# A Three-Helix Minibinder on an Acid-Edged Strand Surface

The target is a collagen-like protein from Cytophagales; the sequence shown may be only one domain of it. The site poses a mixed chemical problem. Its strands offer a patch with greasy, aromatic and polar side chains side by side, among them Ala115, Tyr116, Ile128 and Thr130, with Gln126 close by. At one edge, loops present the acidic residues Glu62, Asp63 and Asp65. A binder has to cover the patch and also answer the negative charge.

Target sequence: MLRRLLTVALVAAMPLMYGCEGPQGEVGPEGPQGPQGTQGPEGEEGVAGAIQFTTGARQTDEDGDLGFSLDIPAEAASFVEKGVVLVYAKTQGFWFQVPGEIFFANGGFGRYTFAYRVSGGKFDVQLIQTATADTNPQRQFEDVRVVLVLALNSRLSADVDFKDYKQVQKAFNLPE

The binder is a 68-residue minibinder of three helices.

Starting binder sequence: QEEEMSPEAIWSFVTTLKNAKRVVRDKKASKEEIQKALDIIRENIDKFNEENKEILEEYIEKLEKKLQ

Helix 1 of the binder does most of the work. Trp11 spreads over Ala115, Tyr116, Arg117, Asp124 and Gln126 of the target. Pro7 rests on Tyr116, Ile10 on Ala115, Phe13 on Thr130, Val14 on Ala115 and Ile128, and Leu17 on Ile128 and Thr130. Further along, Lys18 hydrogen-bonds to Gln126, Lys21 forms a salt bridge with Asp65 and a hydrogen bond to the backbone of Gln129, and Arg25 pairs with Asp63 and hydrogen-bonds to the backbone of Glu62. Helix 3 adds Ile55, against Thr130. Both the structures and the verdicts on binding are computed, not measured. Each design below is made from the current lead, the best design so far, and compared with it.

1. The first design carries one mutation, R22E, on helix 1 of the binder. Predicted affinity is essentially unchanged, and the starting design remains the current lead. Arg22 makes only a marginal approach to the target's Asp63, and Glu22 makes no lasting contact. The pose shifts a little, and the binder's Lys21 now also lies against Ile128. Reversing a charge beside an acidic loop might be expected to hurt, but Arg22 probably contributes too little for its loss to show.

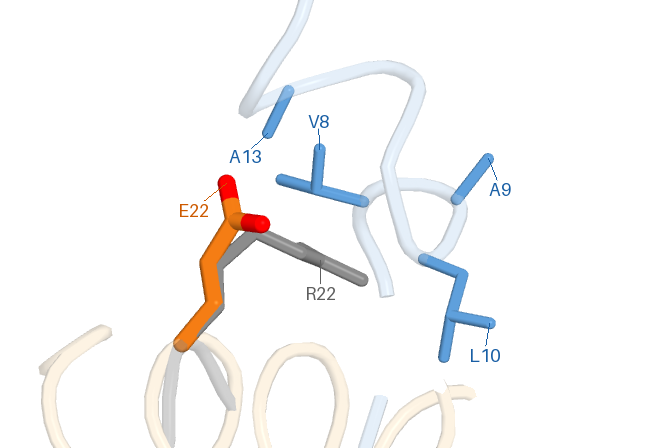
Close-up of R22E, with the old side chain in gray, the new one in orange and the target's Val8, Ala9, Leu10 and Ala13 in blue. These views use one predicted model apiece and draw its polar contacts as dashes; some don't hold up in repeat predictions, and the text doesn't count them.

2. The next design makes the mutation V14A, in the middle of the helix 1 face that meets the strands. It comes out ahead in the prediction and becomes the current lead. Val14 touches both Ala115 and Ile128 of the target; Ala14 keeps only Ile128. The gain therefore arrives with fewer contacts, which the contacts themselves do not explain. One possible reading is that the smaller side chain suits a tight spot between helix and strand.

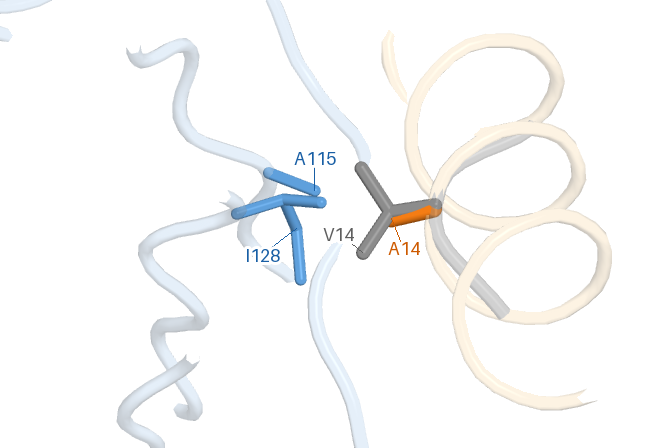
Close-up of V14A, with the target's Ala115 and Ile128.

3. K28E changes a binder loop residue that follows helix 1. The prediction puts this design level with the current lead, which stays in place. Neither Lys28 nor Glu28 has a lasting contact with the target, though the pose moves somewhat. The charge reversal probably goes unnoticed because it happens away from the interface.

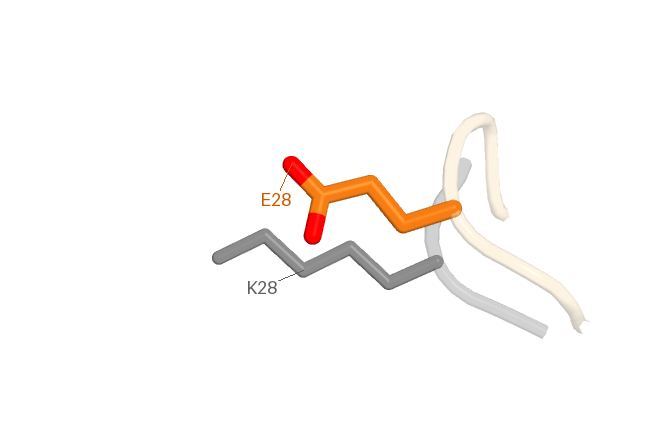
Close-up of K28E, where no target residue is near enough to be drawn.

4. Four mutations come together here: E4I in the loop before helix 1, and A9P, L17M and R25S within that helix. The design falls far behind in the prediction, so the current lead is kept. Glu4 and Ala9 do not touch the target before or after, and Met17 holds the same two neighbors as Leu17, Ile128 and Thr130. The clear loss is at position 25. In the current lead, Arg25 forms salt bridges with Glu62 and Asp63 and hydrogen-bonds to the backbone of Glu62; Ser25 has none of this. Lys18 gains a salt bridge with Asp65 in the shifted pose, without rescuing the design. Losing a positive charge beside two acids is a likely part of the cause, but the four mutations cannot be separated.

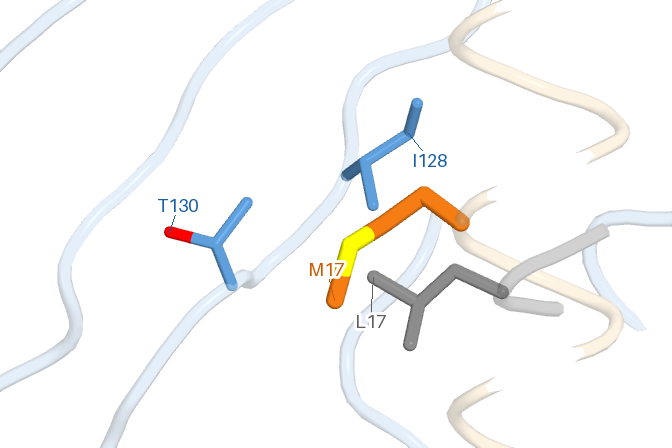
Close-up of L17M, with the target's Ile128 and Thr130.

5. K36E sits on helix 2 of the binder. Predicted affinity holds steady, and the current lead does not change. Position 36 has no contact with the target as lysine or as glutamate, and the pose shifts slightly. As at position 28, a charge this remote from the site appears to matter little.

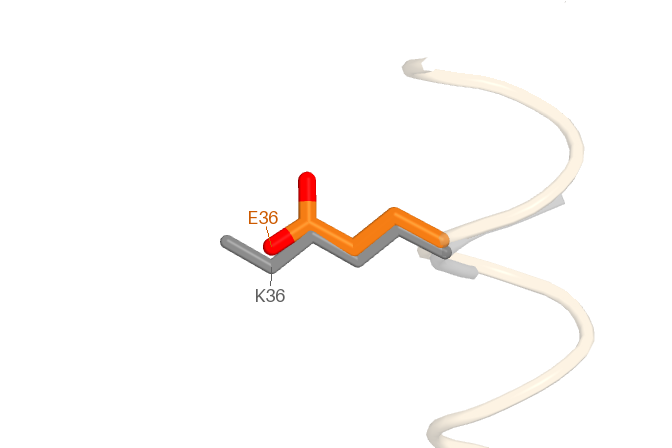
Close-up of K36E, where no target residue is near enough to be drawn.

6. This design combines P7Q, A14L, N19H and R25Y, all on helix 1. Predicted affinity decreases greatly, and the current lead stands. Before the change, Pro7 rests on Tyr116, Ala14 on Ile128, and Arg25 pairs with Glu62 and Asp63, while Asn19 touches nothing. Afterwards the model finds no dependable placement for the binder, so no new contacts can be read. Tyrosine cannot supply arginine's positive charge, which may contribute, though the bulkier Leu14 and the loss of Pro7 are changed at the same time.

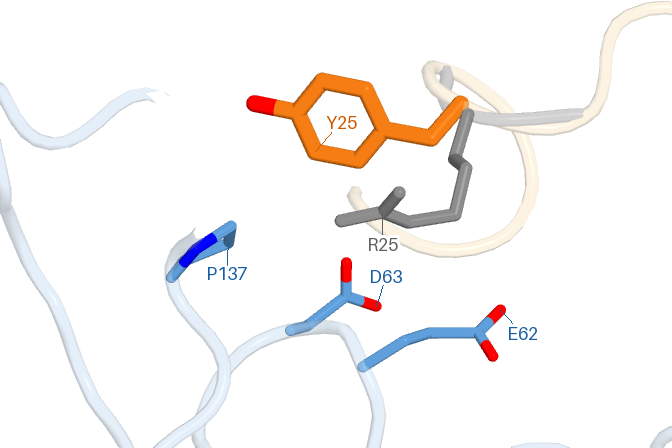
Close-up of R25Y, laid onto the earlier design's pose, with the target's Glu62, Asp63 and Pro137.

7. E8R reverses a charge near the start of helix 1. The design ties with the current lead in the prediction, and nothing is carried forward. Neither Glu8 nor Arg8 keeps a contact with the target, although Pro7 next door does, and the pose shifts. The side chain probably points away from the surface that matters.

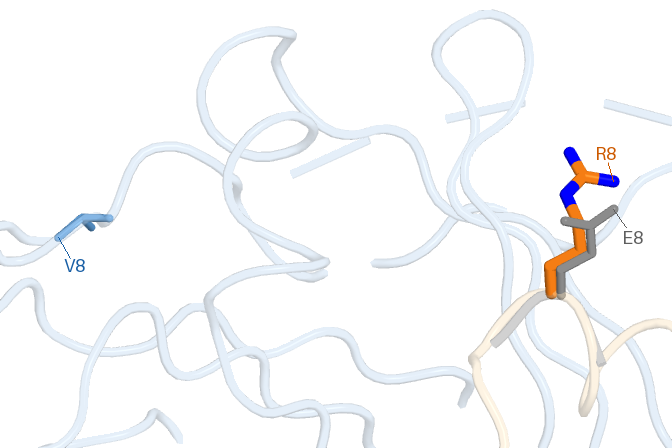
Close-up of E8R, with the target's Val8.

8. E8T, W11R and R25M on helix 1 are joined by I55T on helix 3. The result is far behind in the prediction, and the current lead remains. Three of the four positions are in use beforehand: Trp11 covers five target residues, Arg25 pairs with Glu62 and Asp63, and Ile55 lies against Thr130. With the mutations in place, the binder's position can no longer be modelled with any certainty. Exchanging a broad aromatic ring for a charged chain is a plausible source of trouble, but the design does not isolate it.

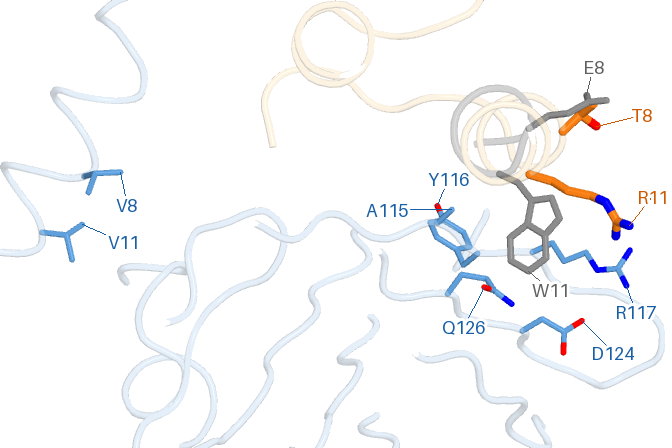
Close-up of W11R and E8T, with the target's Val8, Val11, Ala115, Tyr116, Arg117, Asp124 and Gln126.

9. K21L is a single mutation toward the far end of helix 1. Predicted affinity drops sharply, and the current lead is retained. Lys21 lies against Asp63, forms a salt bridge with Asp65 and hydrogen-bonds to the backbone of Gln129. For Leu21 the model gives no reliable pose. Because nothing else changes, the loss belongs to this residue: leucine has neither the charge to answer Asp65 nor a polar group to offer the backbone, which probably explains it.

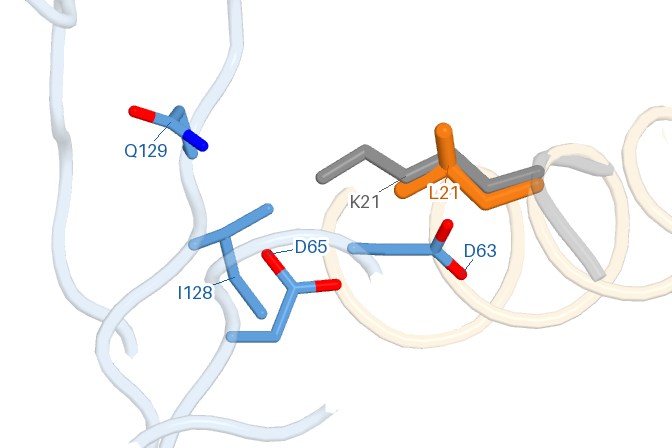
Close-up of K21L, laid onto the earlier design's pose, with the target's Asp63, Asp65, Ile128 and Gln129.

10. A14G, L17I, N19D and R22H are made together along helix 1. The design comes out behind in the prediction, plainly though not drastically, and the current lead holds. Gly14 only grazes Ala115 and Ile128, and Ile17 keeps Ile128 but loses Thr130. Positions 19 and 22 have no lasting contact afterwards. The neighbors also rearrange: Pro7 leaves Tyr116 for Glu81, Ile10 moves onto Tyr116, Trp11 loses Ala115, and Phe13 trades Thr130 for Thr113. Glycine, with no side chain, may hold the helix less firmly on the strands, but its share cannot be separated out.

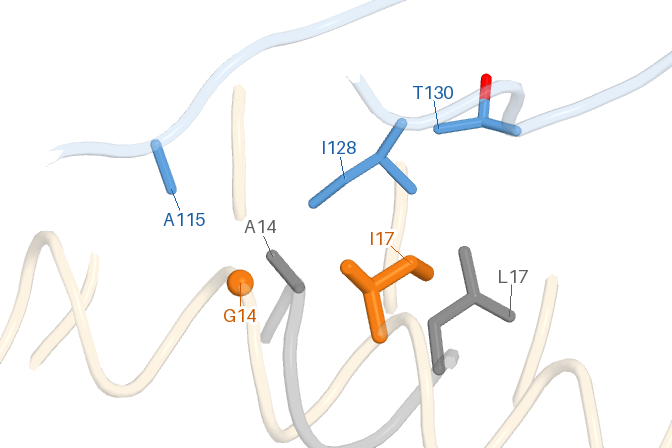
Close-up of L17I and A14G, with the target's Ala115, Ile128 and Thr130.

11. T15S trims one methyl group from a helix 1 residue. The prediction shows no meaningful difference, and the current lead stays. Thr15 just reaches Gln126, whereas Ser15 hydrogen-bonds to it, and in the shifted pose Trp11 also touches Val125. These extra contacts bring no predicted gain, perhaps because the two side chains are so alike, both small and both bearing a hydroxyl.

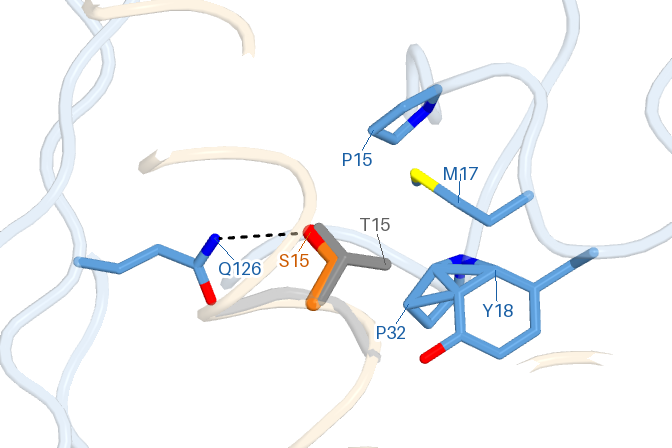
Close-up of T15S, with the target's Pro15, Met17, Tyr18, Pro32 and Gln126.

12. N19S replaces one small polar residue with another on helix 1. Predicted affinity is unaltered, and the current lead is unchanged. Neither Asn19 nor Ser19 has a lasting contact with the target, which probably accounts for the result.

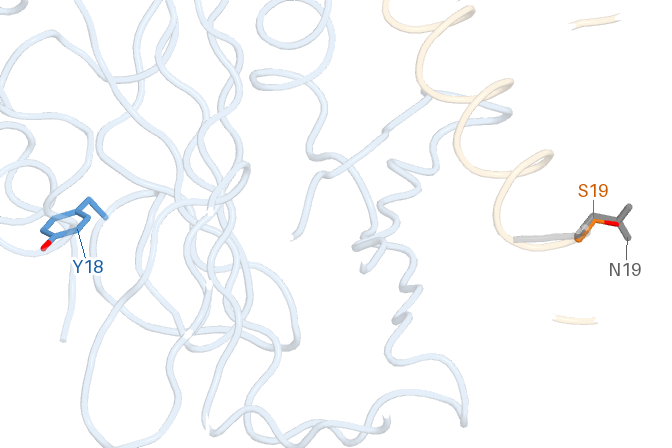
Close-up of N19S, with the target's Tyr18.

13. I10M, F13W and K18I on helix 1 come with N52H on helix 3. This design moves ahead in the prediction and becomes the current lead, with all four mutations carried forward. Phe13 rests on Thr130 alone; Trp13 reaches Thr113, Ile128 and Thr130. Lys18 has only a loose hold near Asp65 and Gln126, while Ile18 lies firmly against Gln126. Met10 brushes Thr113, Phe114 and Ala115 where Ile10 sat on Ala115, and position 52 is free of the target throughout. Leu17 loses both its contacts as the pose shifts. The larger aromatic surface of Trp13 may drive the gain, but no design tests it alone.

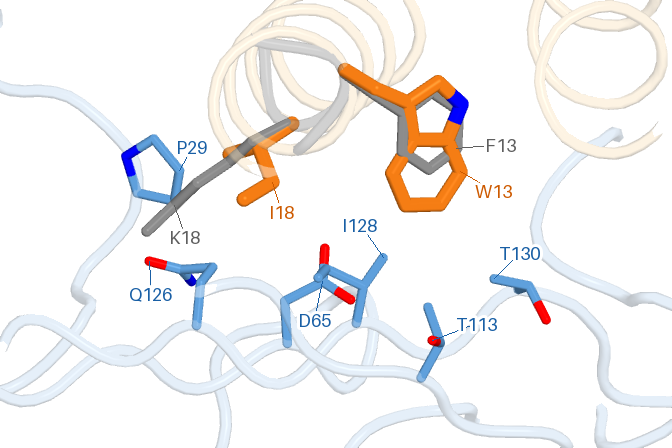
Close-up of K18I and F13W, with the target's Pro29, Asp65, Thr113, Gln126, Ile128 and Thr130.

14. E58K reverses a charge on helix 3. Predicted affinity stays where it was, as does the current lead. Neither Glu58 nor Lys58 holds a contact with the target, and the pose shifts slightly. Distance from the working surface is again the likely reason.

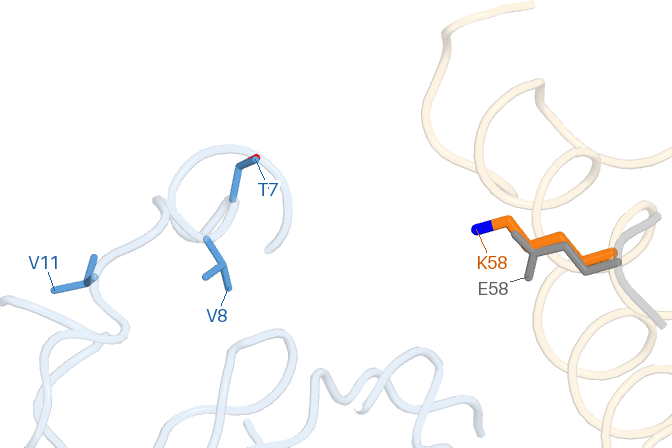
Close-up of E58K, with the target's Thr7, Val8 and Val11.

15. R22I and R25W on helix 1 are combined with N49Q, in a loop, and E50Q, on helix 3. The design lands far behind in the prediction, and the current lead is kept. Arg25 again starts out paired with Glu62 and Asp63; Arg22 only skims Asp63, and positions 49 and 50 touch nothing. The model cannot place the altered binder with confidence. Tryptophan offers size but no positive charge for the acidic loop, a probable though unisolated cause.

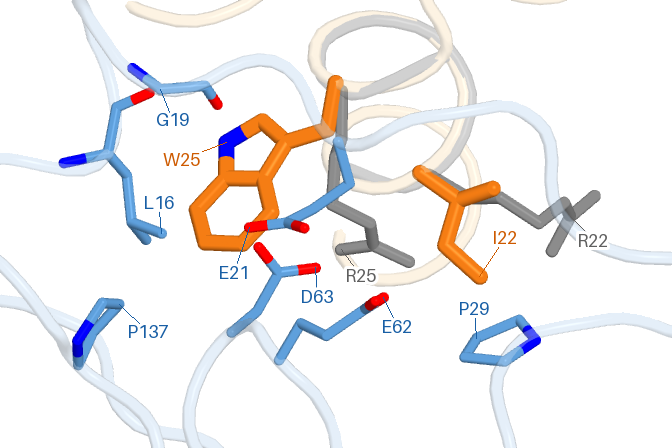
Close-up of R25W and R22I, laid onto the earlier design's pose, with the target's Leu16, Gly19, Glu21, Pro29, Glu62, Asp63 and Pro137.

16. K27R swaps one positive side chain for another in the loop after helix 1. It performs on a par with the current lead in the prediction, and the lead stays. Neither Lys27 nor Arg27 makes a lasting contact, and the pose moves a little. With the charge preserved and no contact at stake, little change is to be expected.

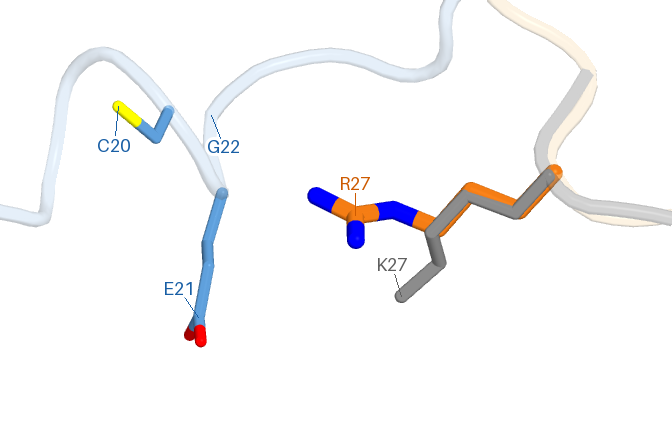
Close-up of K27R, with the target's Cys20, Glu21 and Gly22.

17. K66P places a proline near the end of helix 3. Predicted affinity neither rises nor falls, and the current lead is not replaced. Position 66 is clear of the target before and after, despite a shift in pose. Proline usually disrupts helices, but so close to the chain's end there is probably little helix left to disturb.

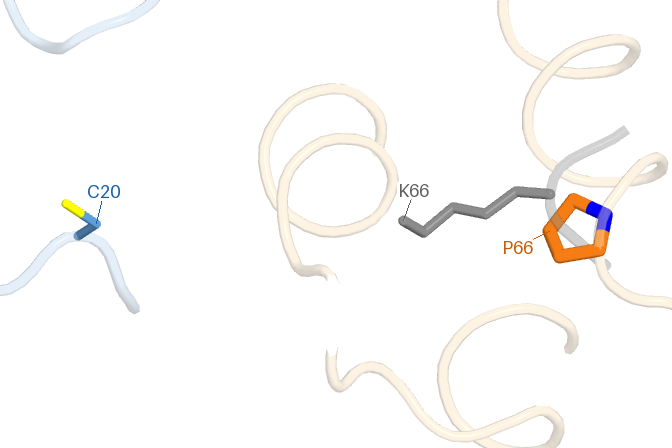
Close-up of K66P, with the target's Cys20.

The best design overall is therefore the one that joins V14A with I10M, F13W, K18I and N52H. Its predicted affinity is far higher than that of the starting design.

Final binder sequence: QEEEMSPEAMWSWATTLINAKRVVRDKKASKEEIQKALDIIRENIDKFNEEHKEILEEYIEKLEKKLQ

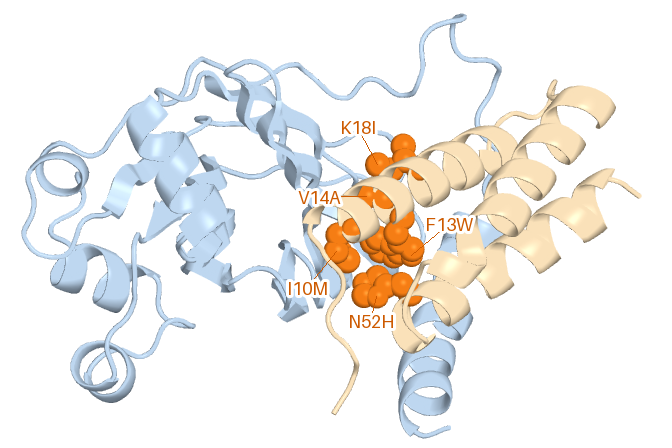
The whole final complex, with the target in pale blue, the binder in pale orange and the side chains that differ from the start as orange spheres.

What this target wants, as far as the predictions go, is a helix with a greasy, aromatic face and a positively charged end. Lys21 is the best-supported requirement: replaced alone by leucine, it costs the design heavily, so a positive, hydrogen-bonding side chain is favored beside Asp63, Asp65 and the backbone of Gln129. Arginine at position 25 is favored too, since serine, tyrosine, methionine and tryptophan there all appear in designs that fall far behind, though always with other mutations. Trp11 provides the broadest contact, across Tyr116 and its neighbors, and a charged replacement looks unwise, again on combined evidence. Tryptophan at 13 and isoleucine at 18 belong to a successful group whose credit cannot be divided.

Position 14 favors alanine. Valine is predicted to be weaker in a direct comparison, while leucine and glycine appear only in losing combinations. Pro7 and Ile55 supply smaller nonpolar contacts, to Tyr116 and Thr130, and are best left alone until tested singly. Positions 8, 19, 22, 27, 28, 36, 58 and 66 each accept at least one single mutation without predicted cost, as does 15, which sits closer to the target. They offer room to adjust other properties, but little prospect of stronger predicted binding from the changes tried. The main things to avoid are removing positive charge that faces the acidic loop and altering several contact residues at once, which obscures the cause when a design fails.